# Side chains at a minibinder interface

The target is a DUF2911 domain-containing protein.

Target sequence: MKTFRYHFTVAACALLCMAQGAFAQNLKLPAPSPTQTVKQDFALSSVEVNYSRPLVKGRKIMGDLVPYGKVWRTGANNATTITFGDDVKFGGKDVKAGKYGLLTIPGQSEWTVILTKDLDVTSPAAYKPENDVVRISVSPVDLPVDIESFMIMFDQVRSTSMNMMLLWERTGVPVEITADIDGKVMNQIDEAMKGEKKPYFAAASYYLENGKDLKQALAWADAATKENPKAFYIFYLKARIQAKAGDKKGAKATALQSIELSKEAKNDDYVALNNKLIATLD

Starting binder: STTVDSSYPISFPSSLNPEEKKKLAEEFLKDKNARAYAEKLKSEPGVKLLGILVMKTTNEETGEVTLSYIYFYEKDGELQIVSMSKESLDELAQ

Predicted structure:
């Protein structure tokens, strides 16, 4: 080995390596499968999904790139995670509030959707079934369009129910998420009613909307009208409670009071709402 | 009743048999407000209705069955996905 030629060779390689290294260190490119976080206010807290979004790119996905019968990370790159701020039912199964890995096992007629304690499963070999928290069976749906970028979304969002949708290629996988917050809300109401400032309007509203005792709801709505005797929206609530309790005459009288107050406040929306309520009392 | 052509591209859960698919298609076709929303979309400038997914959800605790319709359309070349429950459609029809 010739020392002089070896030194020249080493120097040339070092310069090329350093140039390539410095150039590569400063090169920033868009991620092929970009990460998305979706946070949905839900129940008393939220549901949050973190995942990466692969593209179809002219490939066959379901049954090929994503084989049937094998666990799939349900995304790309890092593991897909879902965090529940409240206890939920996930596809009808009880799940405690917390952070979970989201996995699926695709099938032509049935998908298995898995919540796992493992937050880092990215391949079938890493999958440990003993760490599953729930497994649900979901019938996939045929989409009327191709979804190029894998998407997780929430739809039909209500206060205590919604659907999580997994969408890719021509396949959709819907999972219903529900929460039972009634016990927590009823405890909050009970404690608040022991306090000095009583949330009459909010408590009466909750009772009306959630099938609670209408006599109690009416008493609280009436108390709320006395605290705020010009609040047209409280009289509207009271009228709705009276209507649901079968007191058509009382509901009409209270709705007319709400209309008068709404006109004084120049609130045409509540005039219309009360007139709509009165029309239902015949 | 009005004769309805098959111009509405309707999608279903893959597990349904042909008779079940026909029943869900008939539920959409009978839903005046769901059809009206499809026609509203088709009438908007720059909009192309691509299809409608009909979903049936059963609350296992109450046995309550609800229908929802997911409208897939392009607006100015961008895919839009809008989920409409019967309640939401009835409110729009007001």
């Amino acid at each position: 080995m010739k020392t002089f030629r070896y030194h020249f060779t080493v120097a040339a390689c070092a310069l090329l390596c350093m140039a390539q290294g410095a150039f590569a260190q400063n090169l920033k490119l868009p991620a092929p499968s970009p990460t998305q976080t979706v946070k949905q206010d839900f129940a008393l807290s939220s549901v949050e999904v973190n995942y990466s979004r692969p593209l179809v790119k002219g490939r066959k996905i379901m049954g090929d790139l994503v084989p049937y019968g094998k666990v799939w990370r349900t995304g790309a790159n890092n593991a897909t995670t879902i965090t529940f701020g409240d206890d939920v039912k996930f596809g009808g199964k009880d799940v405690k509030a917390g952070k979970y890995g989201l996995l699926t096992i695709p099938g032509q007629s049935e998908w298995t959707v898995i919540l796992t304690k493992d937050l880092d499963v990215t391949s079938p070999a890493a999958y440990k079934p003993e760490n599953d928290v729930v497994r649900i069976s979901v019938s996939p749906v045929d989409l009327p369009v191709d979804i190029e970028s894998f998407m997780i979304m929430f739809d039909q969002v209500r206060s205590t129910s919604m659907n999580m949708m997994l969408l890719w290629e021509r396949t959709g996988v819907p999972v219903e998420i529900t929460a039972d917050i009634d016990g927590k809300v009823m405890n909050q109401i009970d404690e608040a009613m022991k306090g000095e400032k009583k949330p009459y309007f909010a408590a009466a509203s909750y009772y009306l909307e959630n099938g609670k005792d209408l006599k109690q709801a009416l008493a609280w709505a009436d108390a709320a009208t006395k605290e705020n005797p010009k609040a047209f929206y409280i009289f509207y609530l009271k009228a709705r409670i009276q209507a649901k309790a079968g007191d058509k005459k009382g509901a009409k009288a209270t709705a007319l009071q709400s209309i008068e107050l709404s006109k004084e406040a120049k609130n045409d929306d509540y005039v219309a709402l009360n007139n709509k309520l009165i029309a239902t009392l015949d | 009743s009005t004769t309805v052509d098959s111009s509405y591209p309707i999608s279903f859960p893959s597990s349904l048999n042909p008779e079940e698919k026909k029943k869900l298609a008939e539920e959409f076709l009978k839903d005046k407000n769901a059809r009206a929303y499809a026609e509203k979309l088709k009438s908007e400038p720059g909009v192309k209705l691509l299809g409608i997914l009909v979903m049936k959800t059963t609350n296992e605790e109450t046995g309550e069955v609800t229908l929802s319709y997911i409208y897939f359309y392009e607006k100015d070349g961008e895919l839009q996905i809008v989920s409409m429950s019967k309640e939401s459609l009835d409110e729009l029809a007001q």

All structures and outcomes here are computed rather than measured, so real binding may differ.

## The binder's loop and third helix

The first design puts asparagine in place of binder Ser15, a loop residue that hydrogen-bonds to target Ser139. Predicted affinity is maintained, and the starting binder remains the reference, the best design so far. Asparagine keeps the bond and rests against the same serine, so either small polar side chain seems adequate.

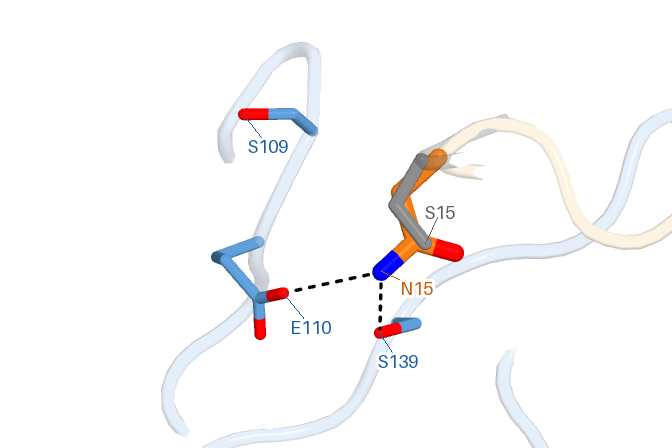
Asparagine (orange) in place of binder Ser15 (gray), with target Ser109, Glu110 and Ser139 (blue). Each close-up shows one of several predicted models, with close polar atoms joined by dashes; some don't hold up in repeat predictions, and the text doesn't count them.

Next comes aspartate in place of Ser88, which sits in the binder's third helix and only grazes target Arg158. The computed verdict is a gain, and this becomes the reference. Asp88 forms a salt bridge with the arginine, and that pairing of opposite charges probably explains the benefit.

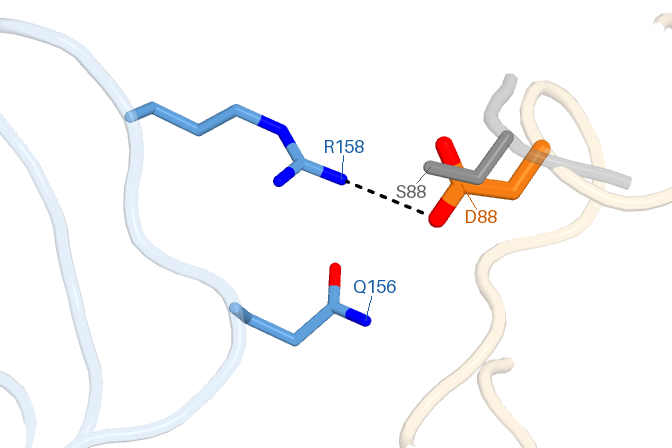
Aspartate in place of binder Ser88, with target Gln156 and Arg158.

## The face of the binder's strands

Valine goes in place of Phe72, a second-strand residue lying against target Pro144 and Val145. In this binder, the replacement is predicted to impair binding severely, and it is dropped. No reliable bound arrangement emerges, so the new contacts are unknown. Valine may be too short to cover the nonpolar patch that the ring reaches.

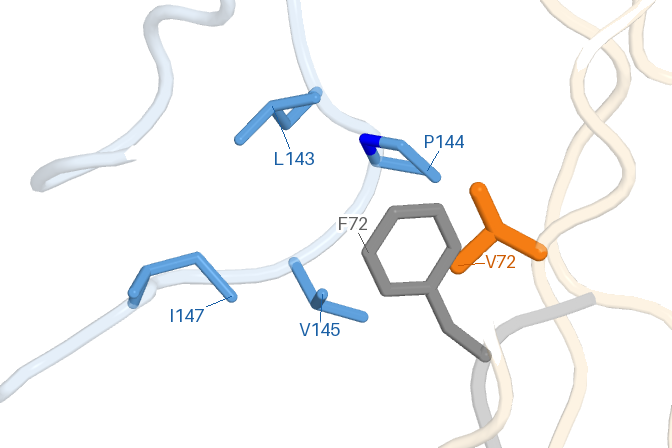
Valine in place of binder Phe72, with target Leu143, Pro144, Val145 and Ile147.

On the binder's first strand, Leu50 also touches target Val145. If valine takes its place, binding is expected to be poorer, so leucine stays. Val50 still meets Val145, but binder Ser11 and Phe12 lose their hydrogen bonds to the backbone of target Asp142. The shorter side chain may alter how the binder's loop sits.

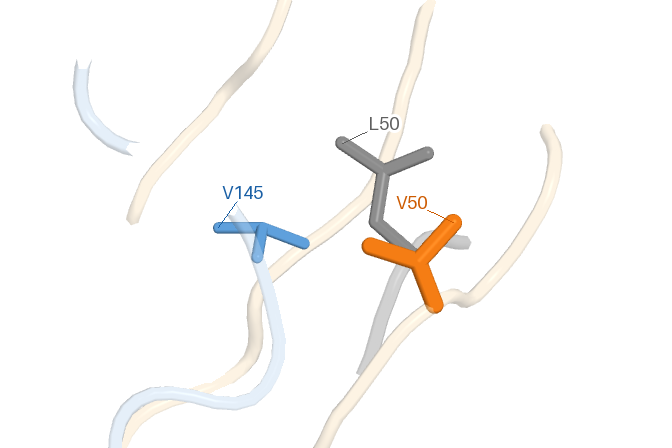
Valine in place of binder Leu50, with target Val145.

Here the design has glutamate in place of Ile81, which contacts target Met153 from the third strand. Modelled binding is diminished, and the reference stands. Glu81 still touches the methionine, and other contacts appear elsewhere, but holding a charge against a greasy surface likely costs more than they return.

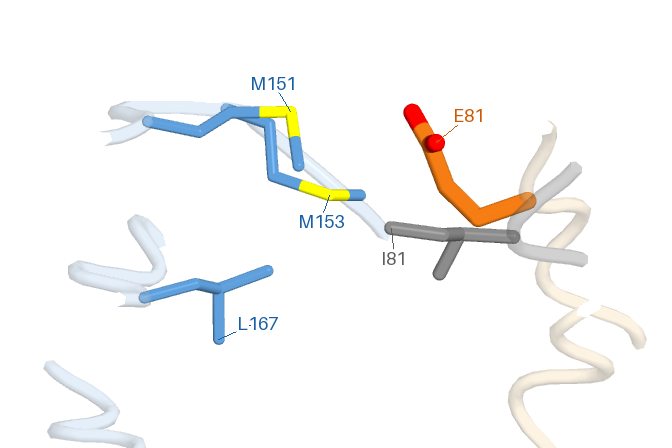
Glutamate in place of binder Ile81, with target Met151, Met153 and Leu167.

On the same strand, phenylalanine goes in place of Leu79, which only brushes target Ile147. Predicted affinity afterward is essentially unchanged, so Leu79 remains. The ring settles against target Val145 and Ile147, and binder Lys21 gains a salt bridge to target Asp142. The contacts do not explain why these additions bring no benefit.

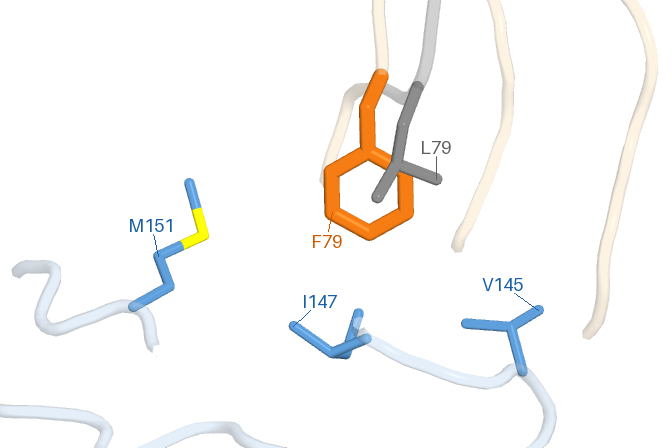
Phenylalanine in place of binder Leu79, with target Val145, Ile147 and Met151.

Back on the first strand, a design carries phenylalanine in place of Met55, which leans on target Val141 and Pro174. Computed affinity worsens, and methionine is kept. The ring retains only Pro174, and amid gains and losses elsewhere, binder Ser14 gives up a hydrogen bond to the backbone of target Asp142. A flexible chain probably fits this spot better than a rigid ring.

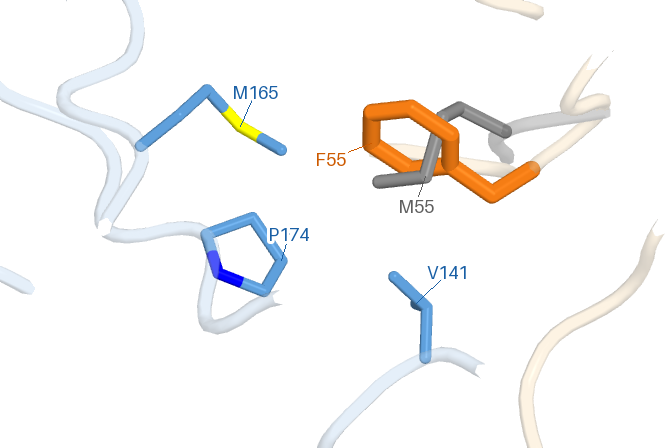
Phenylalanine in place of binder Met55, with target Val141, Met165 and Pro174.

## The loop and the amino terminus

Now tryptophan goes in place of binder Ser14, a loop residue that hydrogen-bonds to target Pro140 and Asp142. The prediction comes out as a gain, and Trp14 joins Asp88 in the reference. Tryptophan still bonds to both partners while spreading across target Gln108, Ser109, Pro140, Val141, Asp142 and Thr171. Its broad ring likely buries surface that serine cannot reach.

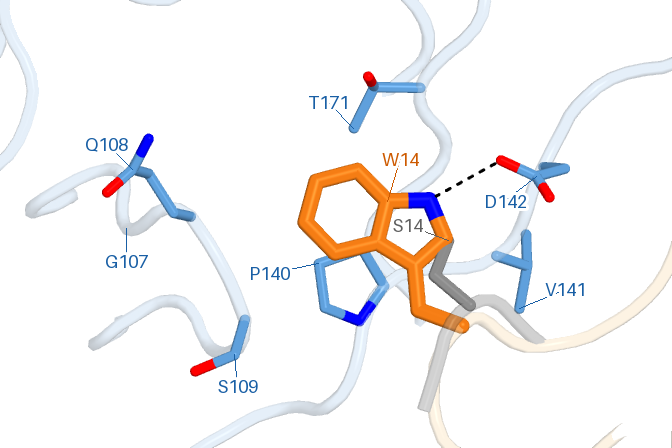
Tryptophan in place of binder Ser14, with target Gln108, Ser109, Pro140, Val141, Asp142 and Thr171.

Near the binder's amino terminus, Thr2 has no lasting contact with the target. When introduced, valine in place of Thr2 improves predicted binding and is carried forward. Valine makes no steady contact either, although binder Ile81 now touches target Met151 and binder Ser85 hydrogen-bonds to target Arg158. How the replacement would cause these changes is unclear.

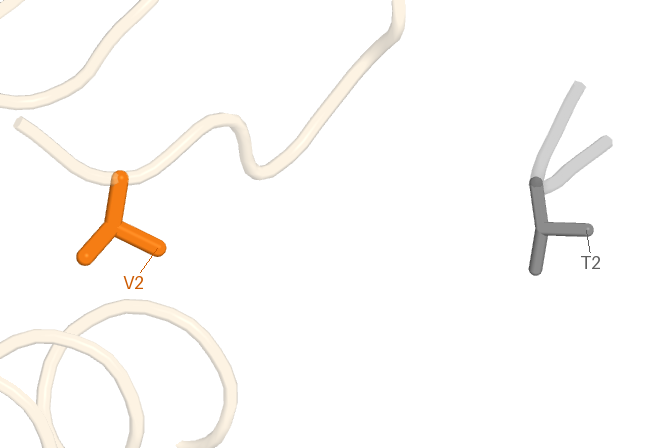
Valine in place of binder Thr2, with the earlier binder overlaid on the new pose and no target residue near enough to draw.

## Hydrogen bonds of the third strand and the loop

If glutamine is put in place of binder Ser85, with its hydrogen bond to target Arg158, binding is expected to be comparable. The reference keeps serine. Glutamine bonds to both Gln156 and Arg158 on the target, but such polar contacts may add little when water offers similar partners.

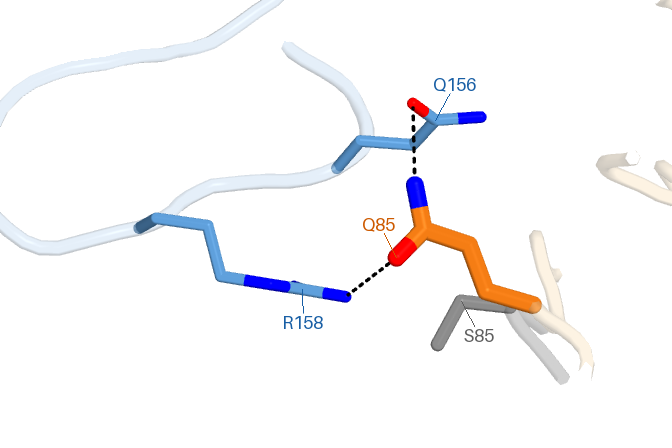
Glutamine in place of binder Ser85, with target Gln156 and Arg158.

Here the replacement is proline in place of binder Trp14, which covers a wide patch and hydrogen-bonds to target Pro140 and Asp142. Modelled binding is greatly diminished, so tryptophan stays. Proline touches only target Pro140 and Val141 and makes neither bond, while binder Phe12 loses its backbone bond to target Asp142. Proline lacks both a large aromatic surface and a backbone NH, and both absences plausibly matter.

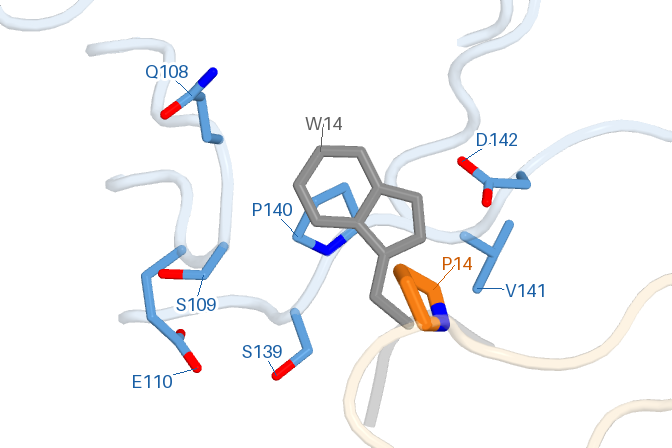
Proline in place of binder Trp14, with target Gln108, Ser109, Pro140, Val141 and Asp142.

Asparagine goes in place of binder Phe12, whose backbone pairs with that of target Asp142. Predicted affinity afterward is sharply reduced, and the replacement is discarded. Asn12 hardly reaches target Val141 and Asp142, and binder Met55 loses contact with Val141. Since asparagine could in principle make the same backbone bond, the phenyl ring may help hold the loop in shape.

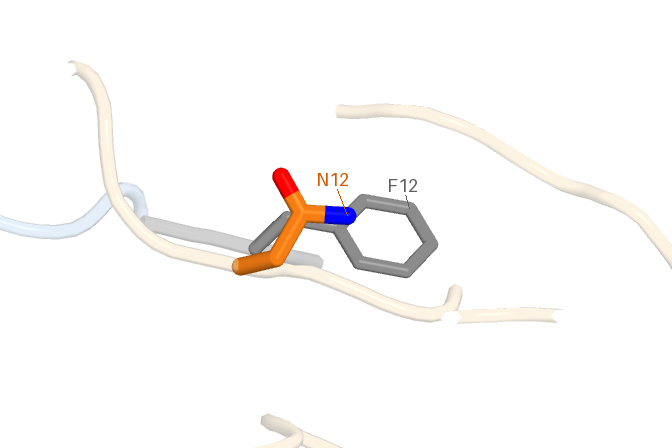
Close-up of asparagine in place of binder Phe12.

Another design has alanine in place of binder Ser85, the hydrogen-bond partner of target Arg158. Computed affinity holds about level, leaving the reference as it is. Alanine loses the bond and only skims target Gln156 and Arg158. Together with the glutamine result, this suggests that hydrogen bonds here contribute little.

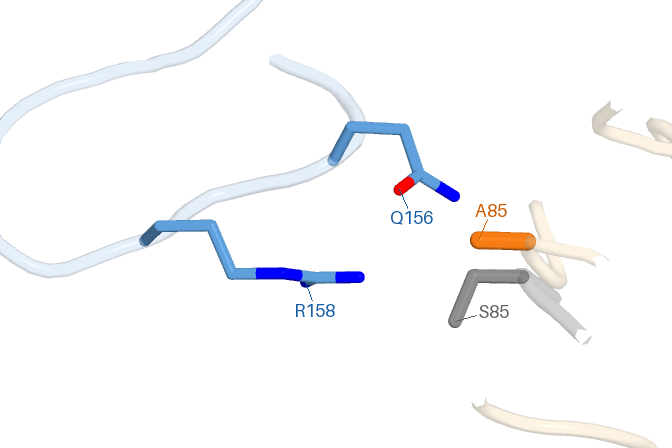
Alanine in place of binder Ser85, with target Gln156 and Arg158.

In the binder's loop, asparagine goes in place of Ser11, which bonds to the backbone of target Asp142 and nestles against that residue, Leu143 and Pro144. The predicted verdict is a large loss, and serine is retained. Asn11 keeps the bond and the Pro144 contact, but the binder shifts, and its Pro9, Trp14 and Met55 each lose a contact while others form. The larger side chain may not fit where the chains run so close.

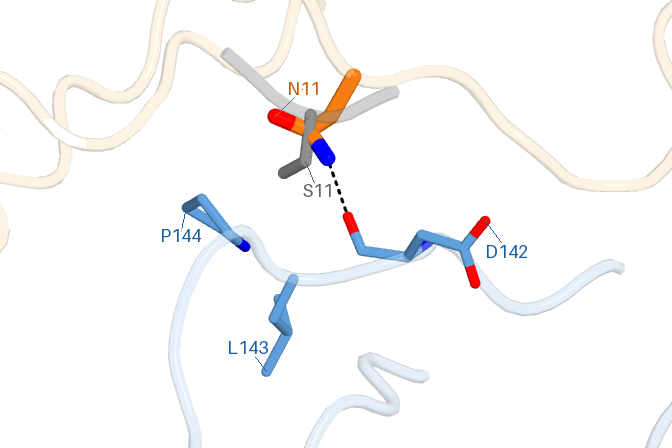
Asparagine in place of binder Ser11, with target Asp142, Leu143 and Pro144.

## The whole interface

The best design combines valine in place of Thr2, tryptophan in place of Ser14 and aspartate in place of Ser88. It is predicted to bind far better than the starting binder, with a confidently modelled interface.

Final binder: SVTVDSSYPISFPWSLNPEEKKKLAEEFLKDKNARAYAEKLKSEPGVKLLGILVMKTTNEETGEVTLSYIYFYEKDGELQIVSMSKEDLDELAQ

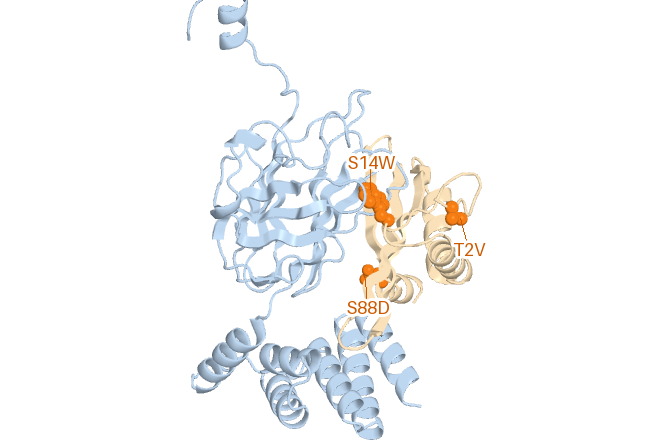
The final complex, with the target pale blue, the binder pale orange and the side chains that differ from the start as orange spheres.

The predictions favor a binder loop that follows the target from Pro140 to Pro144 and hydrogen-bonds to its backbone. That loop does best with a small serine at position 11, phenylalanine at 12 and a broad tryptophan at 14. Asparagine at 11 or 12 and proline at 14 are the replacements to avoid.

On the binder's strands, the predictions favor nonpolar side chains of matching size and shape: Leu50 and Phe72 around target Val145, flexible Met55 against target Val141 and Pro174, and Ile81 on target Met151 and Met153. They disfavor shrinking 50 or 72 to valine, phenylalanine at 55 and a negative charge at 81.

A negative charge is favored at binder position 88, facing target Arg158, and valine at 2 helps for no evident reason. Binder positions 15, 79 and 85 tolerate the replacements tried, but extra contacts there bring no predicted gain.